Designing a nanobody against the RelE toxin of Methylomagnum ishizawai

The target is the mRNA-degrading endonuclease RelE, the toxin component of the RelBE toxin-antitoxin system, from Methylomagnum ishizawai.

Target sequence: MVTISPQAAIAIRSLLPQDRNRIEYQTHLLARFPDDEYILRHVQRLTGEKSTYLLRATPELRILFRYEQGETEVLDVVAHRRLEKMFYSVY

Starting design, a nanobody: QVQLQESGGGLVQAGGSLRLSCAASGSISTINSYGWYRQAPGKQRELVAHSFMKTSLTYADSVKGRFTISRDNAKNTVYLQMNSLKPEDTAVYYCNAGSLTSDFRVIHYWGQGTQVTVSS

A model of the two together, with the target as the first chain:
């Protein structure tokens, strides 16, 4: 089962229509996590105690989600460039 | 805990080449990015090259076309190939690794640095 957090819903509504459609499609694919080979090739687990992952949904967009006990929660949708800036903004 | 160790620095004449290496060890499975930074005496540290999630490469304008960042996953090692070196490239070069946490913060790890000196 896939649920959408309030934060993720806000982010999705702010997307251009074509990006929104792609994100919604990718959210459907998350219902098959961890069994879908395509999804597995495009996720990266984050550091920390919670089972939290980033999915490369499009070249420009990443989906942040948590998976526990067969339940998937979409936490946020973020731009790839925004994440990248975090990595080389060292202070 | 991640440890980074740079090697490959040294003295080289202008026009020459060097390859820097950065060996990563420890909890490396969650590293999302690698980067090379440099700091010349009296100047602020600056980004030289950055690799984020293998799909995004960024280079400083001053090194584009001359420097290449790359990775050997089997050896957990990141490289900086530096060609057509100029005296202006003289600096201490630092390796950096970044890991994204589940609360949306980046943990940075730094190497000790390796000196590159380019003589005219």
């Amino acid at each position: 089962m896939v649920t959408i957090s309030p934060q993720a819903a806000i982010a999705i509504r702010s997307l251009l229509p074509q990006d929104r459609n792609r994100i919604e499609y990718q959210t459907h694919l998350l219902a098959r996590f961890p069994d879908d080979e395509y999804i597995l090739r495009h996720v990266q687990r984050l550091t920390g105690e919670k089972s939290t992952y980033l999915l490369r949904a499009t070249p420009e967009l990443r989906i942040l989600f948590r998976y526990e006990q067969g339940e998937t929660e979409v936490l946020d949708v973020v731009a790839h460039r925004r994440l990248e800036k975090m990595f080389y903004s060292v202070y | 805990q991640v440890q980074l160790q740079e090697s490959g620095g040294g003295l080289v004449q202008a026009g020459g080449s060097l390859r820097l290496s950065c060996a990563a060890s420890g909890s490396i499975s969650t590293i999302n990015s690698y980067g090379w930074y440099r700091q010349a005496p009296g100047k602020q540290r600056e980004l030289v090259a950055h690799s984020f999630m293998k799909t995004s490469l960024t280079y400083a304008d001053s090194v584009k076309g001359r420097f290449t960042i790359s990775r050997d996953n089997a050896k957990n090692t990141v490289y900086l190939q530096m060609n057509s070196l100029k005296p202006e490239d003289t600096a201490v070069y630092y390796c950096n690794a970044g890991s994204l946490t589940s609360d949306f913060r980046v943990i940075h790890y730094w190497g000790q640095g390796t000196q590159v000196t380019v003589s005219s």

The structures and binding changes described here are what a computational model predicts; none of them was observed in an experiment. Residues are numbered sequentially along each chain shown.

The first round makes one mutation in CDR2 of the binder, F52R. The variant is predicted to bind more weakly, so the starting design remains the parent. F52 lies against H80, L83, E84 and F87 of the target, whereas the model settles on no reliable placement for R52. The acidic E84 might have welcomed a positive charge, but the loss of a large aromatic side chain among mostly nonpolar contacts probably costs more.

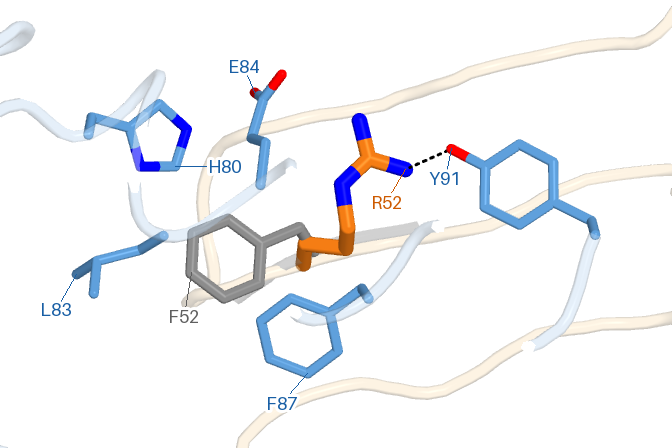
F52R in CDR2, with the old side chain in gray, the new one in orange and target residues H80, L83, E84, F87 and Y91 in blue. Each close-up shows one of several predicted models, with close polar atoms joined by dashes; some don't hold up in repeat predictions, and the text doesn't count them.

The next round turns to CDR3 with T101S/V106Y. The pair underperforms in silico, and the parent stays in place. T101 only grazes the target's L46 and T47, while V106 sits against M86 and F87. Neither new residue is placed with confidence. The bulk of tyrosine may be hard to fit where valine sat, but the two changes were made together and cannot be separated here.

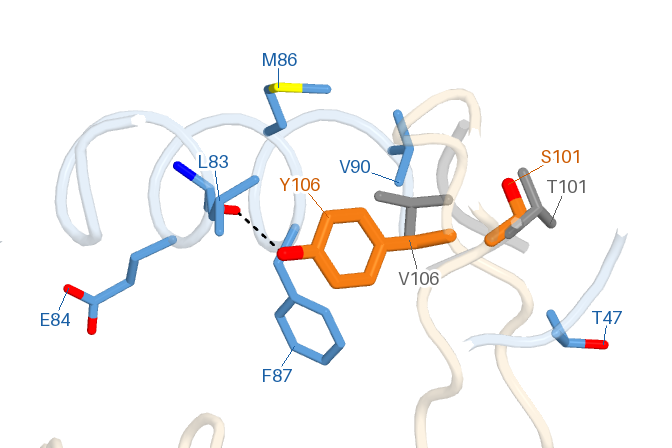
V106Y and T101S in CDR3, drawn with target residues T47, L83, E84, M86, F87 and V90.

V106L changes the same CDR3 position alone, and more gently. It too is disfavored by the calculation, and the parent is kept. Leucine is as greasy as valine, so M86 and F87 should still be acceptable neighbors, yet the model finds no dependable pose. The slightly larger side chain may fit poorly; hydrophobic character alone is evidently not enough for the model.

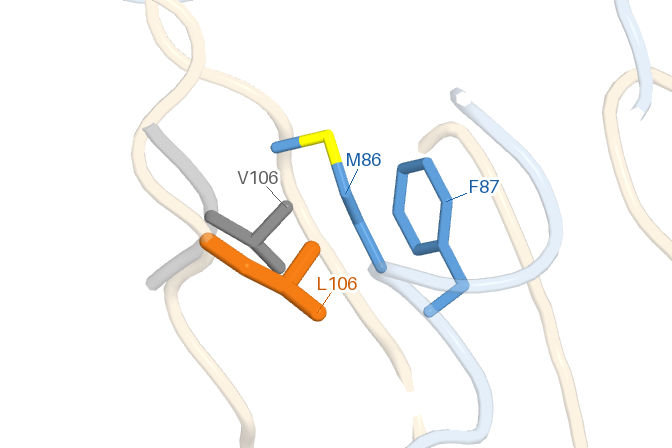
V106L in CDR3, drawn with target residues M86 and F87.

F104R places a charged side chain near the middle of CDR3. The mutant is predicted to bind more weakly than the parent, which carries on unchanged. F104 packs on L64, V78 and M86, a wholly nonpolar set of target residues. Arginine offers them a charge and no aromatic ring, a likely reason for the drop, although its own position is not predicted reliably.

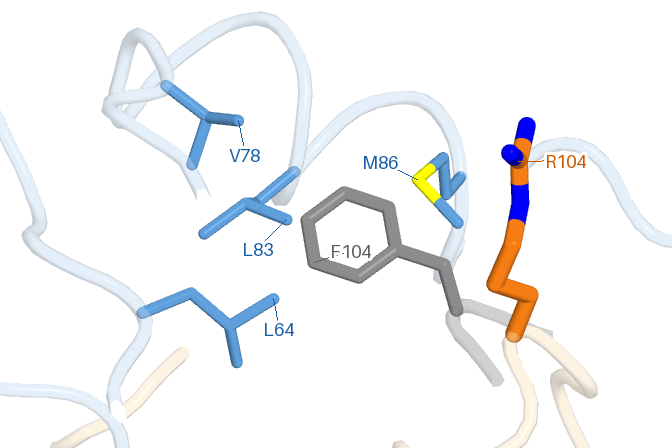
F104R in CDR3, laid onto the earlier design's pose, with target residues L64, V78, L83 and M86.

Two loops change at once in M53T/T101Y, the first mutation in CDR2 and the second in CDR3. The double mutant underperforms in silico, leaving the parent as it was. M53 rests on the target's Q44, and T101 has only slight contact with L46 and T47. Threonine is shorter than methionine and may reach Q44 less well, but the pose is uncertain and the blame cannot be divided.

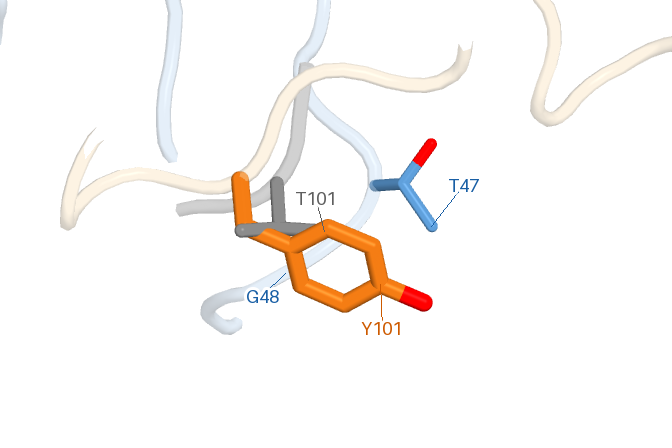
T101Y in CDR3, drawn with target residues T47 and G48.

S56I/T101N again pairs CDR2 with CDR3. The calculation disfavors it, and the parent is retained. S56 hydrogen-bonds to H80 of the target and packs against it; isoleucine has no polar group with which to keep that bond. This is a plausible source of the loss, but T101N came along with it, and neither new side chain is confidently placed.

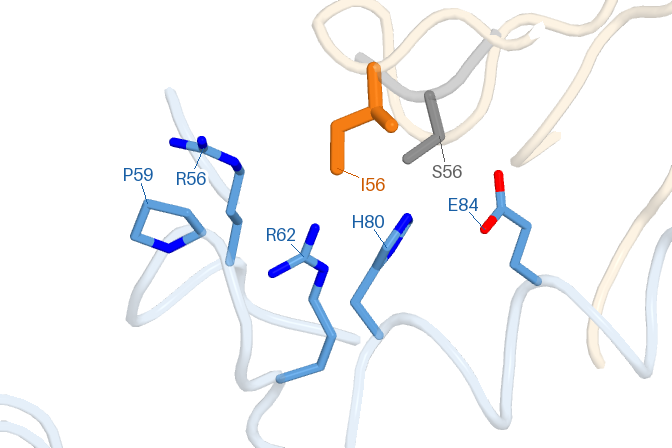
S56I in CDR2, drawn with target residues R56, P59, R62, H80 and E84.

In S33I/V106D, a CDR1 residue grows while a CDR3 residue gains a negative charge. The combination is predicted to bind more weakly, so the parent does not change. Both original side chains touch the target's F87, and V106 also meets M86. An acidic group is poorly suited to those two nonpolar neighbors, which may explain the result, though the larger I33 could contribute and the model offers no firm pose.

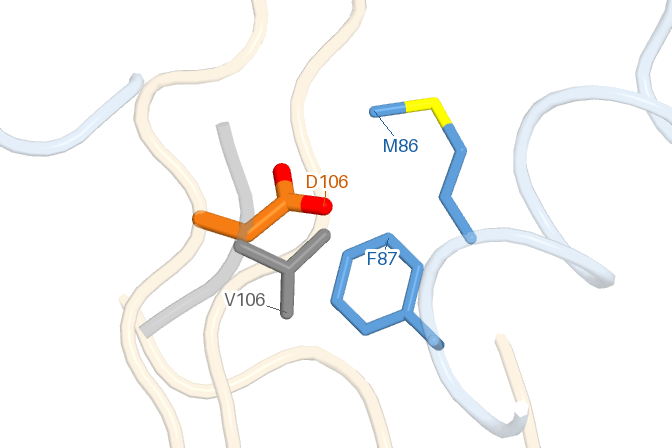
V106D in CDR3, laid onto the earlier design's pose, with target residues M86 and F87.

S102T adds a single methyl group in CDR3. The calculation sees practically no difference, and the parent is kept. Before and after, residue 102 pairs backbone to backbone with the target's T47 and packs on T52. Because the hydrogen bonding runs through the backbone, it is understandable that such a small side-chain change leaves it intact.

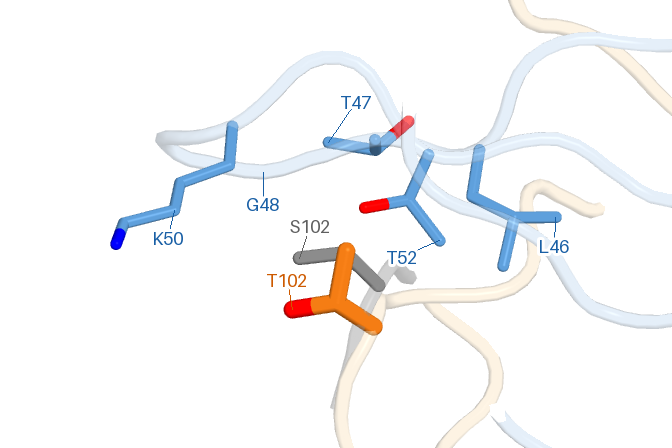
S102T in CDR3, drawn with target residues L46, T47, G48, K50 and T52.

S56N/L100V trims a leucine in CDR3 and lengthens a polar residue in CDR2. The pair is disfavored by the calculation, and the parent stands. L100 packs on L46 and F87 while its backbone bonds with that of T47; S56 bonds to H80. Valine is smaller than leucine and may fill the space less well, but no trustworthy pose shows which mutation matters more.

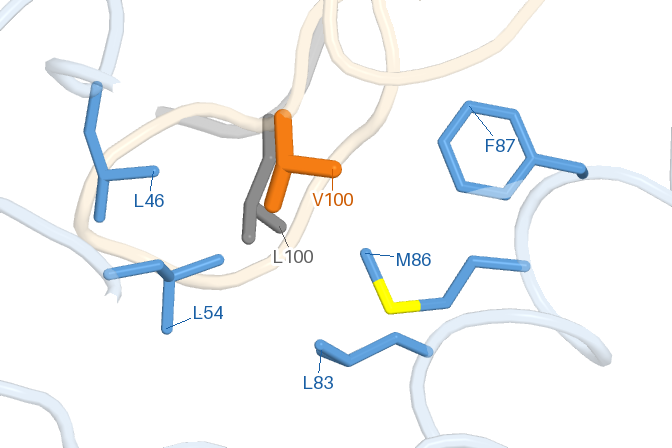
L100V in CDR3, drawn with target residues L46, L54, L83, M86 and F87.

K54F/H108K replaces a lysine in CDR2 and introduces one in CDR3. This variant is predicted to bind more tightly than the parent and takes its place. K54 had no steady partner, but F54 packs on H42, V43, Q44, L54, R56 and R62 of the target. K108 keeps the contact with F87 and gives up the one with V90. The broad new aromatic contact is the likelier source of the gain, though the pair was not tested apart.

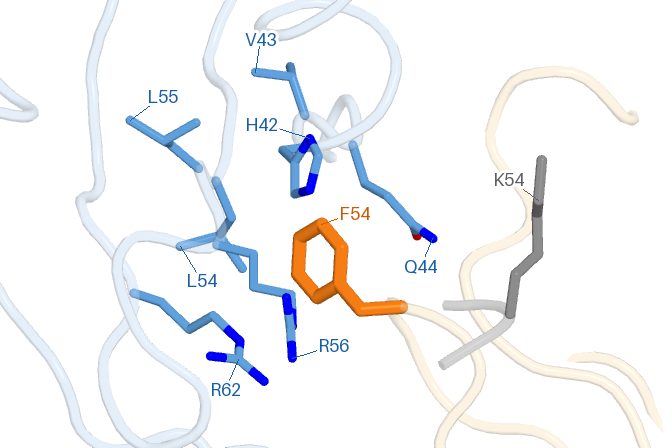
K54F in CDR2, with the old binder laid onto the new pose and target residues H42, V43, Q44, L54, L55, R56 and R62 drawn.

T30S/F54V tests the new parent in CDR1 and CDR2. It underperforms in silico, and the parent with F54 is retained. T30 makes only light contact with the target's T47 here, whereas F54 touches six residues. Valine is far smaller than phenylalanine and has no ring, so it probably covers less of that surface, although the model gives it no definite position.

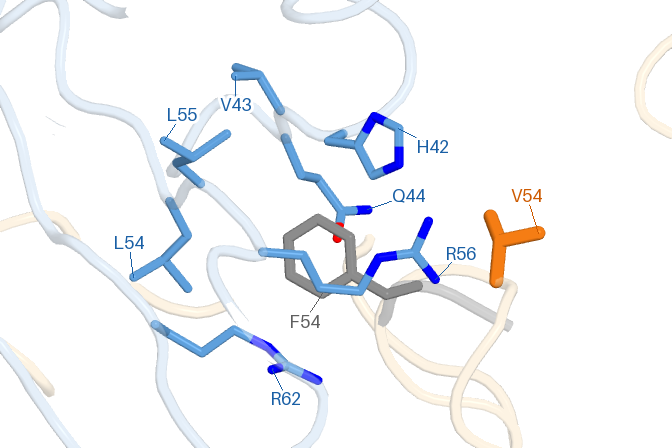
F54V in CDR2, drawn with target residues H42, V43, Q44, L54, L55, R56 and R62.

S33A/V106P returns to two positions changed earlier, in CDR1 and CDR3. The double mutant is favored by the calculation and becomes the parent. The contacts do not account for this. A33 still packs on F87, but P106 keeps only F87 and loses M86 and V90. Elsewhere F52 gains Y88 and S99 gains T47, while N32 loses its bond to Q44, L100 its contact with L46, and S102 its backbone pairing with T47. Proline restricts the backbone, so a steadier loop is one possible reason, but the poses do not prove it.

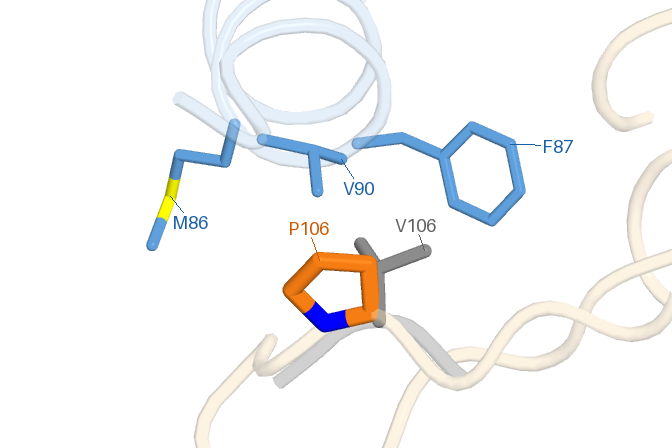
V106P in CDR3, drawn with target residues M86, F87 and V90.

F54Y/S99A adds a hydroxyl in CDR2 and removes one in CDR3. The variant is predicted to bind more weakly, and the parent stays. A99 still packs on T47, and S56 regains a hydrogen bond to H80. Y54, however, bonds to and packs on Q44 alone, without F54's contacts with V43, L54, R56 and R62. The added polar group may suit this patch less well than a plain ring.

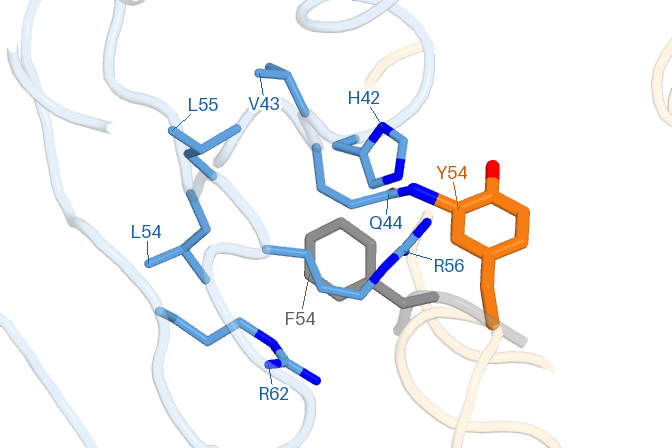
F54Y in CDR2, drawn with target residues H42, V43, Q44, L54, L55, R56 and R62.

F104N, a single mutation in CDR3, puts a small polar amide in place of an aromatic ring. It is predicted to bind far more weakly, and the parent is unchanged. In this parent F104 packs on L54, L64, V78, L83 and M86, all nonpolar. Asparagine is both smaller and more polar, a poor match for such neighbors, and the model cannot place it with confidence.

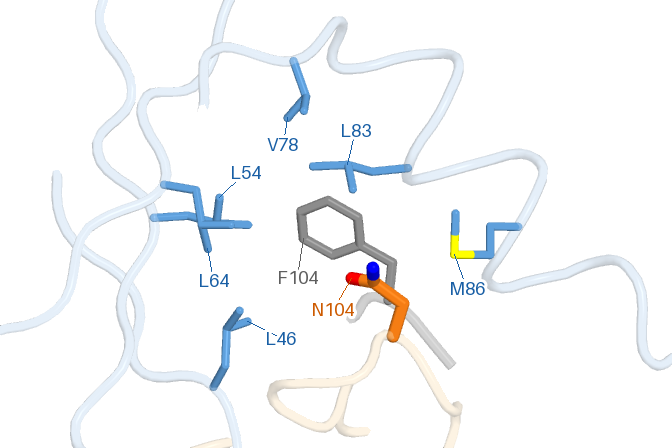
F104N in CDR3, drawn with target residues L46, L54, L64, V78, L83 and M86.

L100G/I107S strips two hydrophobic side chains from CDR3. The calculation disfavors the pair strongly, and the parent is kept. L100 packs on F87 and pairs through its backbone with T47, while I107 makes only marginal contact with T47. Glycine has no side chain to offer F87 and also makes the loop more flexible, so L100G may be the costlier change, but the round does not isolate it.

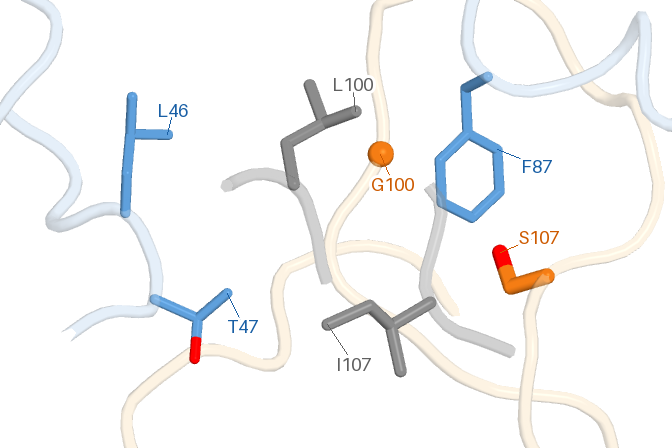
L100G and I107S in CDR3, laid onto the earlier design's pose, with target residues L46, T47 and F87.

L100E/F104L alters two CDR3 residues that both face the target. It falls far behind the parent in silico, and the parent remains. E100 brings a negative charge to the side chain's place beside F87, and L104 keeps hydrophobic character but loses the ring that met L54, L64, V78, L83 and M86. Either could be harmful; with no dependable pose, their shares stay unknown.

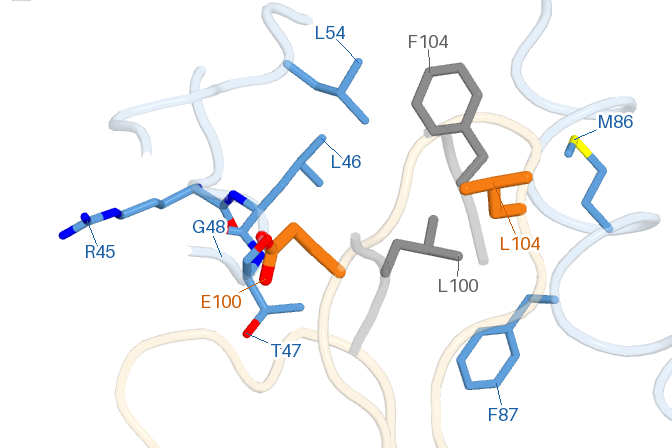
F104L and L100E in CDR3, laid onto the earlier design's pose, with target residues R45, L46, T47, G48, L54, M86 and F87.

F52I/K108N touches CDR2 and CDR3. The pair is predicted to bind far more weakly, so the parent holds. I52 keeps E84, F87 and Y88 but loses H80 and L83. K108 had packed on F87 and hydrogen-bonded to its backbone; N108 does neither and meets V90 instead. Smaller side chains at both positions probably reach less of the target, and the loss belongs to the two together.

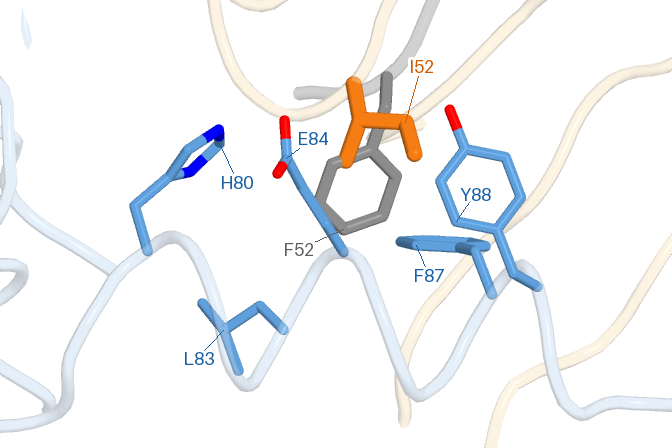
F52I in CDR2, drawn with target residues H80, L83, E84, F87 and Y88.

M53F is a lone mutation in CDR2. It outperforms the parent in silico and is carried forward. M53 packs on Q44 and L54; F53 keeps both and adds L46, a gain that suits a larger aromatic side chain. Around it, the Y34 backbone bonds to Y88, H50 to E84 and the F54 backbone to Q44, while N32 loses its bond to the backbone of R45 and T101 its contact with T47.

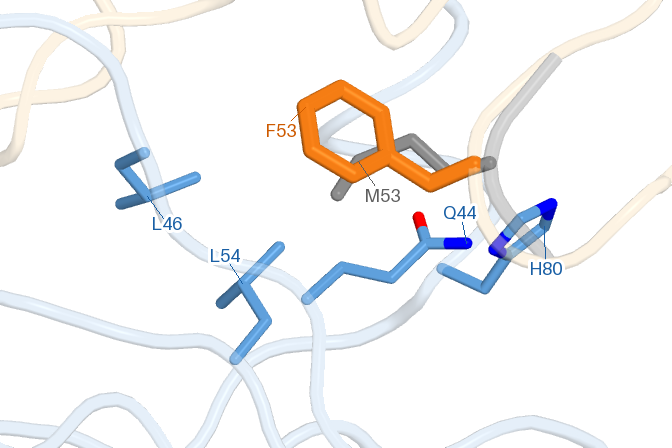
M53F in CDR2, drawn with target residues Q44, L46, L54 and H80.

This last variant is the best design overall, and it is predicted to bind far more tightly than the starting one. It differs from the start by S33A, M53F, K54F, V106P and H108K.

Final design: QVQLQESGGGLVQAGGSLRLSCAASGSISTINAYGWYRQAPGKQRELVAHSFFFTSLTYADSVKGRFTISRDNAKNTVYLQMNSLKPEDTAVYYCNAGSLTSDFRPIKYWGQGTQVTVSS

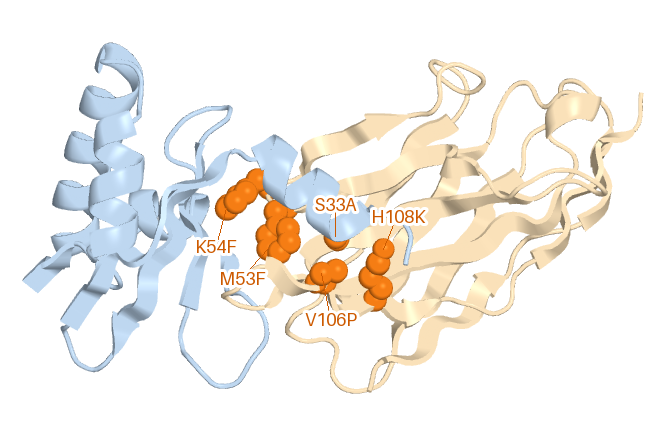
The whole complex of the final design, with the target in pale blue, the binder in pale orange and the side chains that differ from the start as orange spheres.

The predictions favor a binder that meets this target with aromatic side chains from CDR2 and a hydrophobic CDR3. Position 104 needs phenylalanine for the nonpolar group of L64, V78, L83 and M86; arginine and asparagine each fail there alone, and leucine fails in company with L100E. Position 52 also favors phenylalanine, against H80, L83, E84, F87 and Y88: arginine loses by itself, isoleucine alongside K108N. At position 53, phenylalanine improves on methionine by itself. At 54, phenylalanine spreads over H42 to R62, and both valine and tyrosine come out worse, though each had a partner mutation.

Leucine is the safest choice at 100, since valine, glycine and glutamate all appear in losing pairs. Position 106 favors proline, tested only with S33A; leucine alone is worse, and tyrosine and aspartate lose in pairs. Lysine at 108 can bond to the F87 backbone, but its own contribution is untested. Serine at 56, with its bond to H80, is worth keeping, while 102 tolerates serine or threonine. What to avoid is charge or a small polar group facing the nonpolar patch, and shrinking the large side chains that cover it.